User: The target is an NTF2 fold domain-containing protein from Leptospira, and the design is a 74-residue minibinder.

Target: MNFVNRLFSGLLFSTVGFAVSGVELNRKLNAKEKELVKIYEQYSKANWYKPFTNIKYIVQITEVLNCWDPYEEMYDPTIKNKLSSHLNKECWRITYELPEGYMGGTPVVFIDKKTMQVLHAYGTQ

Starting binder: SKVQQAYIKVFSTVKEHGMVSKEDLKEFGVAFAEAYPDDEEFRQELLDHVVEETGNEKLAEFIKKNMDEYLAAQ

Modelled complex:
């Protein structure tokens, strides 16, 4: 008997509903940044999570070489081998900071500057 | 029930948004410990379930802390 079956003893779970509201950010974005954020949110929603609509996020958009964070090499020494196809590529790095009073994480997404495709992502959990 | 509602709120929020407030996590931990005060095995199954479903050991640690604090106060 798994945990959920024991806890709920035959009850049905409610389904997820979508709230249609825009994400609020800490600053105004230029046209390129708006495009990057749209890709970030679409990728996050499809593969991970969507942001809250009632929280003002601090958005971070930076540039990174090889399309991974330097700190990822410290925590995963095999990452250079895993992502060797991305060596010397330049990516936009997009993430939202975790709000105060919350636990969990937000995705970090790396978008190839040349193709505008997501090459790598990870969750900060 | 109270514990079932808290479970749904926490897990649906984590599934949809990747994060959840410490207040909701505390409410869940307290509700679970209140519902199963004598069933340490089931409380451990909850913690294992949290890690399995969310991949986040810190969420499980926070829930455990709140369950332990509730039980110690009884």
């Amino acid at each position: 008997m798994n945990f959920v079956n024991r806890l709920f003893s035959g009850l049905l779970f409610s389904t997820v509903g979508f709230a249609v509201s825009g994400v609020e950010l800490n600053r105004k974005l230029n046209a390129k940044e708006k495009e990057l954020v749209k890709i970030y949110e679409q990728y996050s929603k499809a593969n991970w999570y969507k942001p809250f609509t009632n929280i003002k996020y601090i958005v971070q958009i930076t540039e990174v070489l090889n399309c991974w964070d330097p700190y990822e090499e410290m925590y995963d020494p095999t990452i250079k081998n895993k992502l060797s196809s991305h060596l010397n590529k330049e990516c936009w790095r997009i993430t939202y900071e975790l709000p105060e009073g919350y636990m969990g994480g937000t995705p970090v997404v790396f978008i190839d500057k040349k193709t505008m495709q997501v090459l790598h992502a990870y969750g900060t959990q | 029930s109270k514990v079932q509602q808290a479970y749904i709120k926490v897990f649906s929020t984590v599934k949809e948004h990747g994060m959840v407030s410490k207040e909701d996590l505390k409410e869940f931990g307290v509700a679970f410990a209140e519902a199963y005060p004598d069933d340490e095995e089931f409380r451990q199954e909850l913690l294992d379930h949290v890690v399995e479903e969310t991949g986040n050991e810190k969420l499980a640690e926070f829930i455990k802390k709140n369950m332990d604090e509730y039980l110690a106060a009884q």

How does it sit?

Advisor: All structures and binding changes here are computed from modelled interfaces, not measured. The binder's short strand and flanking residues follow target residues 101 to 105, with backbone hydrogen bonds from binder Gly18, Val20 and Lys22 to target Gly105, Met103 and Gly101. Binder Leu25, Leu59 and Phe62 gather around target Met103, while Thr13, His17 and Met19 meet target Phe52. Elsewhere, binder residues including Tyr7, Ile8, Phe32 and Phe42 cover a hydrophobic patch formed by target Phe3, Leu7 and Phe8. This design is the initial baseline.

User: What happens with Glu16Lys and Val20Ile in the binder?

Advisor: Predicted binding is about the same, so the baseline stays. Position 16 trades its salt bridge to target Lys50 for a like-charge pairing but keeps their backbone hydrogen bond. Ile20 keeps its backbone bond to target Met103, although binder Leu25 loses touch with that residue. The salt bridge appears dispensable.

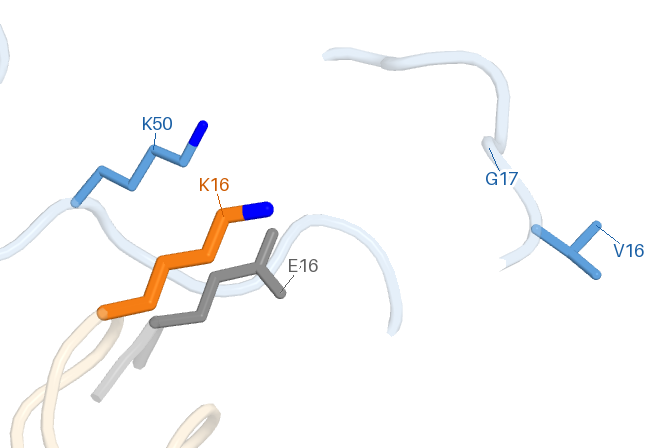
Glu16Lys near target Val16, Gly17 and Lys50, with the old side chain gray, the new orange and target residues blue. In every panel, a dashed line is a polar contact in that particular model; some don't hold up in repeat predictions, and the text doesn't count them.

User: And Leu25Tyr with Phe42Asp?

Advisor: This mutant is expected to be a much weaker binder, with no reliable pose. Leu25, in helix 2, lay against target Met103, and Phe42, in helix 3, against target Phe3, Arg6 and Leu7. Tyrosine may crowd the first site, or aspartate may suit the second poorly.

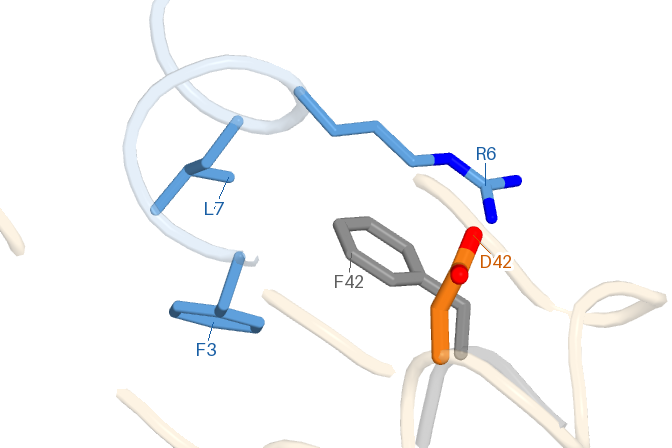
Phe42Asp overlaid on the earlier pose, beside target Phe3, Arg6 and Leu7.

User: What about Val20Ile with Leu59Asn?

Advisor: It underperforms badly in silico and cannot be placed with confidence. Ile20 was tolerated earlier, so suspicion falls on Asn59, which replaces a helix 4 leucine with a polar amide beside the greasy side chain of target Met103.

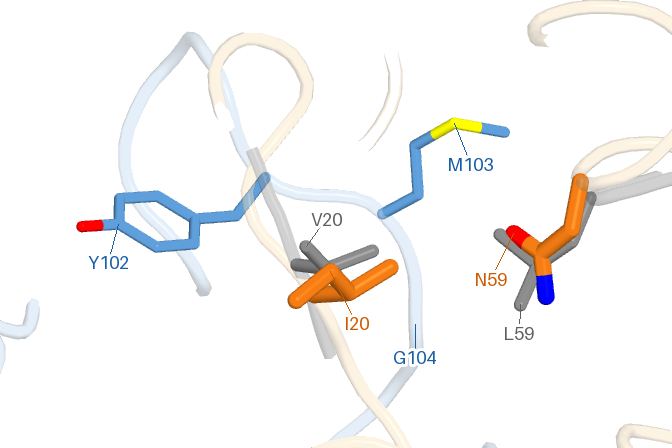
Val20Ile and Leu59Asn with target Tyr102, Met103 and Gly104.

User: How do Phe32Ile and Leu59Ala fare?

Advisor: Predicted binding is far weaker, and the pose is uncertain. Binder Phe32 touched target Phe3, and Leu59 touched target Met103. Both replacements are nonpolar but smaller, so either could leave a gap.

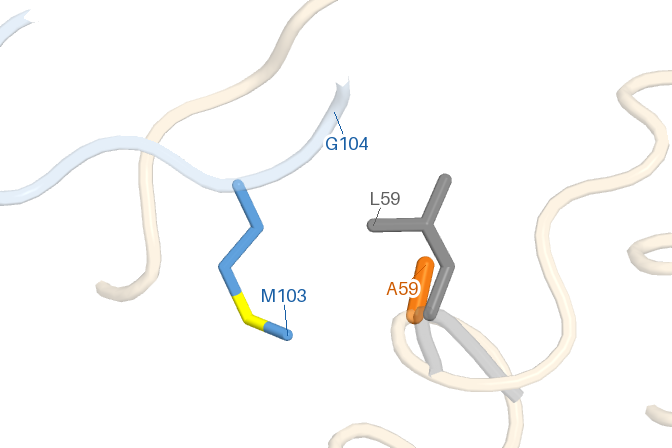
Leu59Ala overlaid on the earlier pose, near target Met103 and Gly104.

User: Ser12Asp with Leu59Ile?

Advisor: The mutant matches the baseline in silico and is not carried forward. Position 12, previously without a steady partner, now grazes target Ser14, while Ile59 only brushes target Met103. A leucine-sized hydrophobe seems sufficient there, even with looser contact.

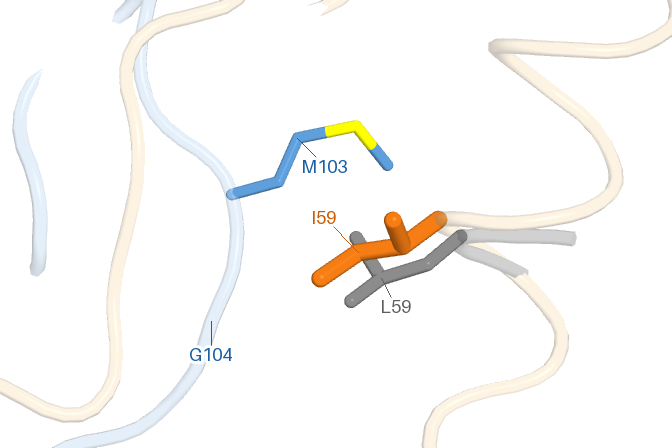
Leu59Ile beside target Met103 and Gly104.

User: What do Ile8Leu and Lys22Asn do?

Advisor: They give a much weaker predicted binder with no dependable pose. Binder Ile8 rested on target Phe8, while Lys22 bonded to target Gly101 through the backbone and lay along Met103. Asparagine offers less nonpolar length than lysine, but the reshaping at position 8 could also matter.

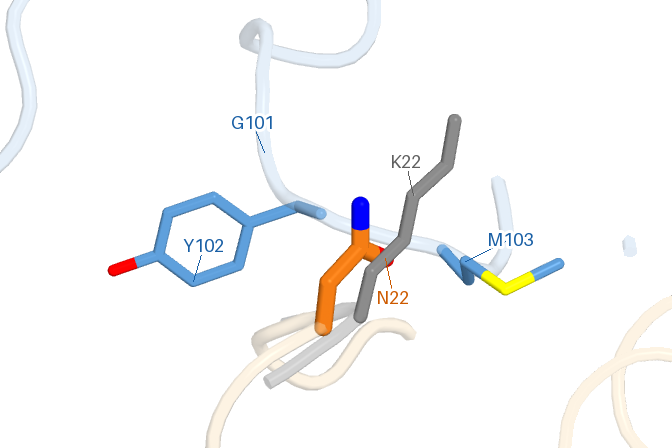
Lys22Asn near target Gly101, Tyr102 and Met103.

User: And His17Val with Leu59Gln?

Advisor: Predicted binding is much weaker, without a trustworthy placement. Binder His17 hydrogen-bonded to the backbone of target Lys50 and touched Phe52. Valine's side chain cannot make that bond, and glutamine again puts a polar group by target Met103. Either could be responsible.

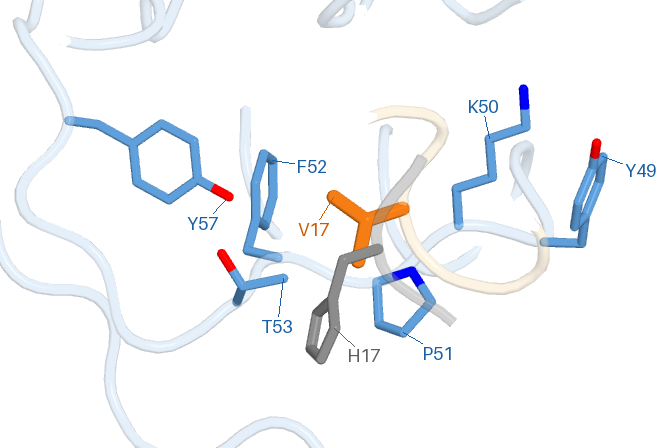
His17Val among target Tyr49, Lys50, Pro51 and Phe52.

User: How about Tyr7Val and Phe62Gln?

Advisor: This pair heavily underperforms in silico, leaving the pose unresolved. Binder Tyr7 spanned target Phe3, Leu7 and Phe8, and Phe62 lay against target Met103. Each site loses an aromatic ring, and the effects cannot be separated.

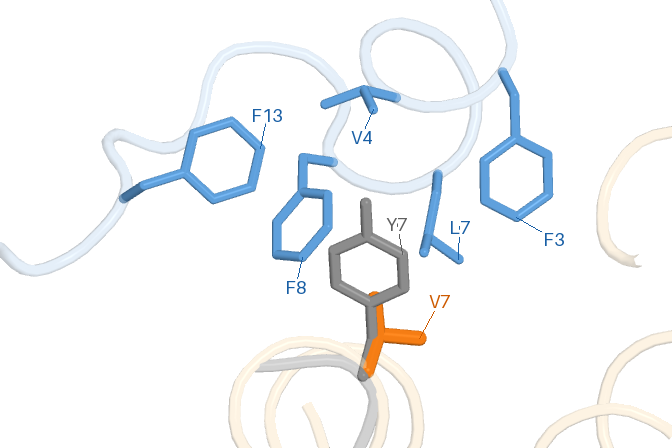
Tyr7Val overlaid on the earlier pose, near target Phe3, Leu7 and Phe8.

User: Glu16Trp with Leu25Trp?

Advisor: The mutant is expected to be a far weaker binder, and no convincing pose emerges. Losing the salt bridge to target Lys50 was tolerated before, so bulk is a likelier cause, either there or where binder Leu25 met target Met103.

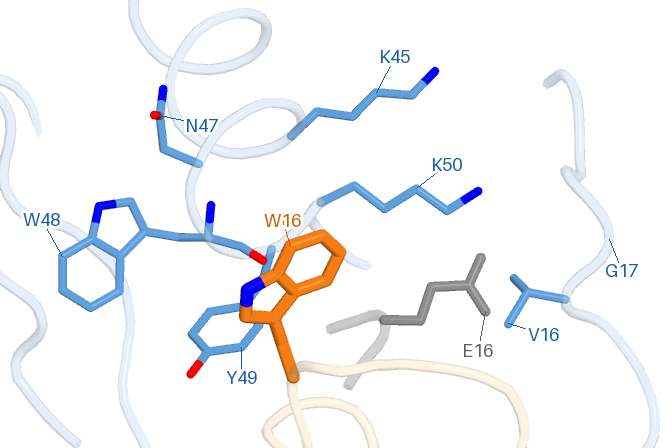
Glu16Trp overlaid on the earlier pose, near target Trp48, Tyr49 and Lys50.

User: What about Ile8Val and Phe62Leu?

Advisor: Predicted binding is far weaker, with no settled pose. These conservative mutations trim the side chains that met target Phe8 and Met103, respectively. Being hydrophobic is apparently not enough at one or both positions; size and shape may count too.

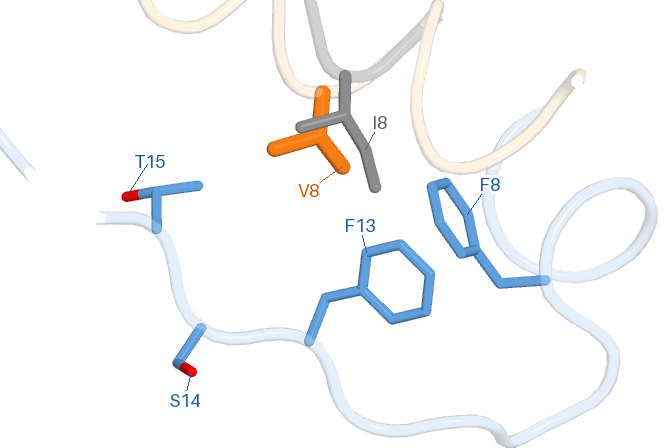
Ile8Val near target Phe8, Phe13, Ser14 and Thr15.

User: And Val20Gly with Phe42Tyr?

Advisor: It underperforms severely in silico and lacks a reliable pose. Glycine could still make the backbone bond to target Met103, but its flexibility may loosen the binder's strand. Tyr42 also adds a hydroxyl near target Phe3 and Leu7, so the cause is ambiguous.

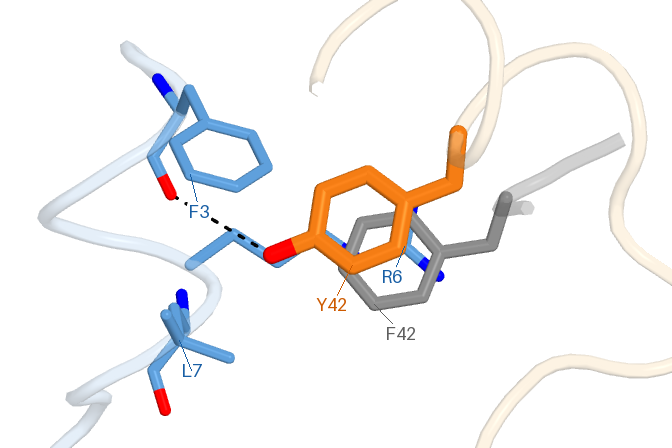
Phe42Tyr beside target Phe3, Arg6 and Leu7.

User: What of Val20Arg with Phe42Gly?

Advisor: Predicted binding is much weaker, and the placement is uncertain. A long, charged arginine replaces the compact, strand-favoring valine opposite target Met103. Glycine removes the ring that met target Phe3, Arg6 and Leu7, and may also destabilize binder helix 3.

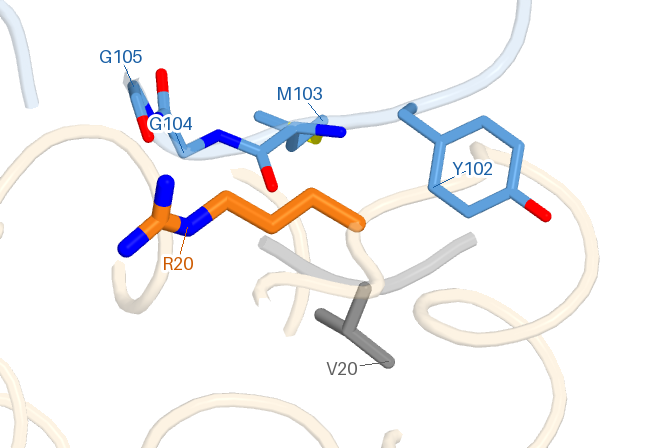
Val20Arg overlaid on the earlier pose, alongside target Tyr102, Met103, Gly104 and Gly105.

User: Gly18Glu and Asn56Ala?

Advisor: This is expected to be a much weaker binder, with no credible pose. Binder Gly18 sat in a loop, backbone-bonded to target Gly105, whereas Asn56 only skimmed target Gly104 and Gln125. The loop may need glycine's small size or flexibility, though that mutation is not isolated.

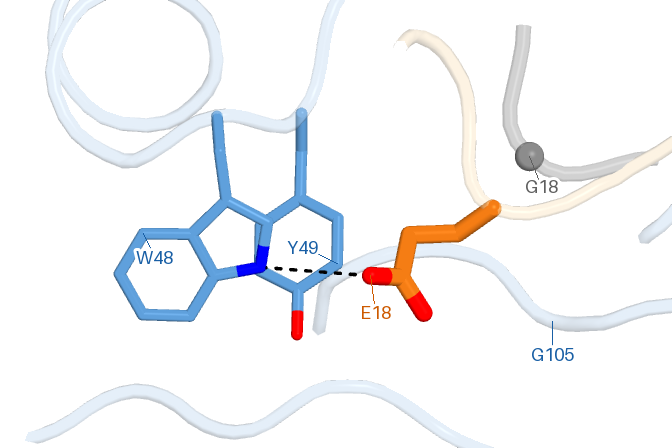
Gly18Glu near target Trp48, Tyr49 and Gly105.

User: How do His17Asn and Met19Ala fare?

Advisor: The mutant outperforms the baseline in silico and replaces it. Asn17 preserves both the hydrogen bond to target Lys50's backbone and the contact with Phe52. Ala19 still meets target Phe52 and Leu98, gives up Pro99 and Tyr102, and now touches Gly104. Smaller side chains may let the strand settle closer, but neither mutation can be credited alone.

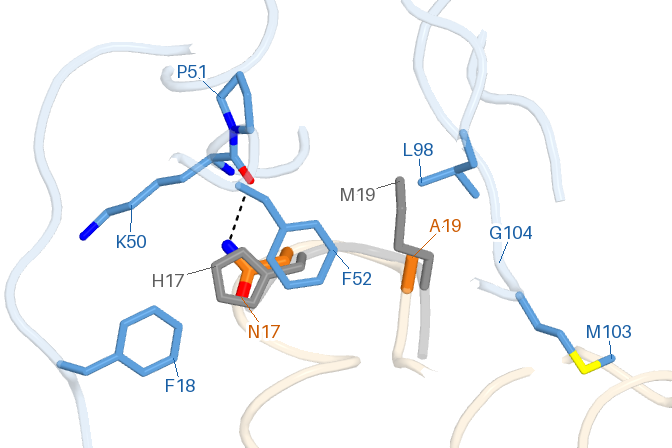
Met19Ala and His17Asn with target Lys50, Phe52, Leu98 and Gly104.

User: And Phe42Lys with Glu57Lys on that baseline?

Advisor: Predicted binding is much stronger, and this becomes the baseline. Lys42 gives up the contacts with target Phe3, Arg6 and Leu7, and Lys57 loses a faint one with target Gln125. Binder Val3 and Tyr7 also part from target Leu7, and Tyr7 from Phe3. These losses do not explain the gain. They do suggest that this patch is dispensable, and that the earlier declines involving position 42 need not reflect its lost contacts.

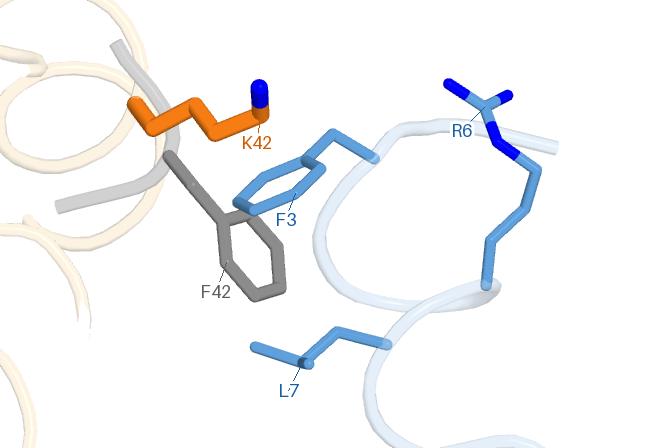
Phe42Lys with target Phe3, Arg6 and Leu7.

User: What about Lys22Ile with Glu53Lys?

Advisor: Predicted binding is essentially unchanged, so neither is kept. In this baseline, binder Lys22 forms a salt bridge with target Glu100. Isoleucine loses it but retains the backbone bond to target Gly101 and the contacts with Gly101 and Met103, which seem to matter more. Position 53 has no steady target partner either way.

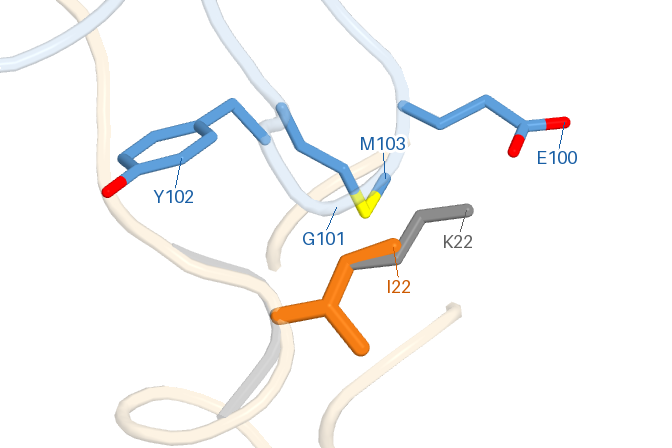
Lys22Ile beside target Glu100, Gly101, Tyr102 and Met103.

User: And Lys15Asp with Lys22Ile?

Advisor: This mutant is expected to be a far weaker binder, and its pose is unreliable. Ile22 was just tolerated, which points toward Asp15. Binder Lys15 only grazed target Tyr49, so contacts explain little; aspartate might unsettle helix 1.

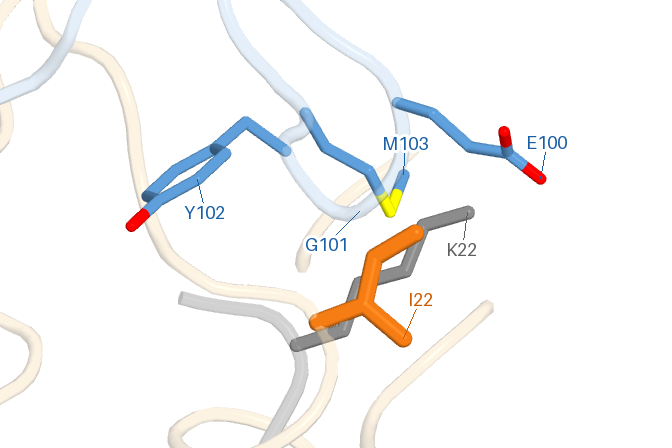
Lys22Ile near target Glu100, Gly101, Tyr102 and Met103.

User: Lys22Ile with Phe28Leu?

Advisor: It is level with the baseline in silico, so the baseline stands. Ile22 again holds target Gly101 and Met103 without the Glu100 salt bridge. Neither side chain at binder position 28 steadily touches the target.

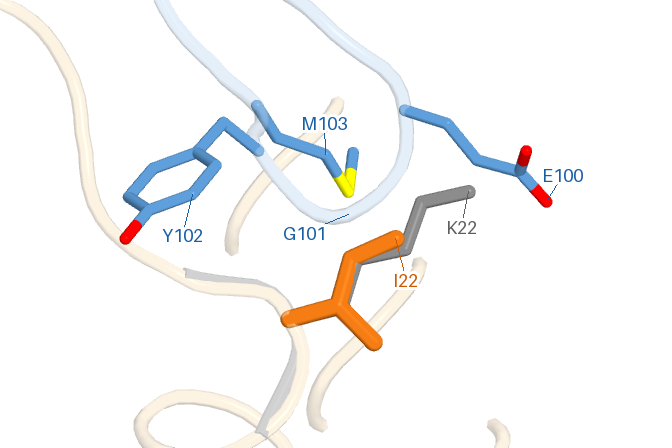
Lys22Ile with target Glu100, Gly101, Tyr102 and Met103.

User: Which design comes out best overall?

Advisor: The one carrying His17Asn, Met19Ala, Phe42Lys and Glu57Lys. Its predicted binding is far stronger than the start's, and its interface is confidently modelled.

Final binder: SKVQQAYIKVFSTVKENGAVSKEDLKEFGVAFAEAYPDDEEKRQELLDHVVEETGNKKLAEFIKKNMDEYLAAQ

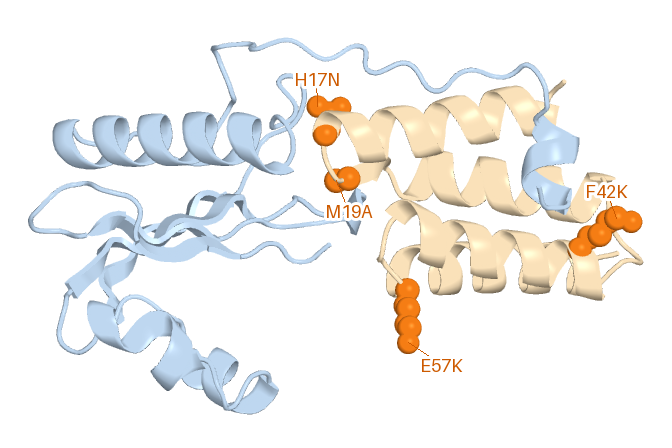
The final complex, with the target pale blue, the binder pale orange and the mutated side chains as orange spheres.

User: So what does this target want from a binder?

Advisor: The predictions favor backbone pairing from binder positions 18, 20 and 22 to target Gly105, Met103 and Gly101, with glycine at 18, valine or isoleucine at 20, and lysine or isoleucine at 22. Around target Met103 they favor fitted hydrophobes: Leu25, Phe62, and leucine or isoleucine at 59. By target Phe52, they favor binder Thr13 with the compact pair Asn17 and Ala19, where Asn17 hydrogen-bonds to target Lys50's backbone. They also favor Lys42 with Lys57, for unclear reasons, while the salt bridges and the target's Phe3 and Leu7 patch appear optional.

The predictions argue against polar or tiny residues at 59, large rings at 25, shrinking 62, glycine or arginine at 20, glutamate at 18 and aspartate at 15. Each warning comes from paired mutations, so it remains an inference.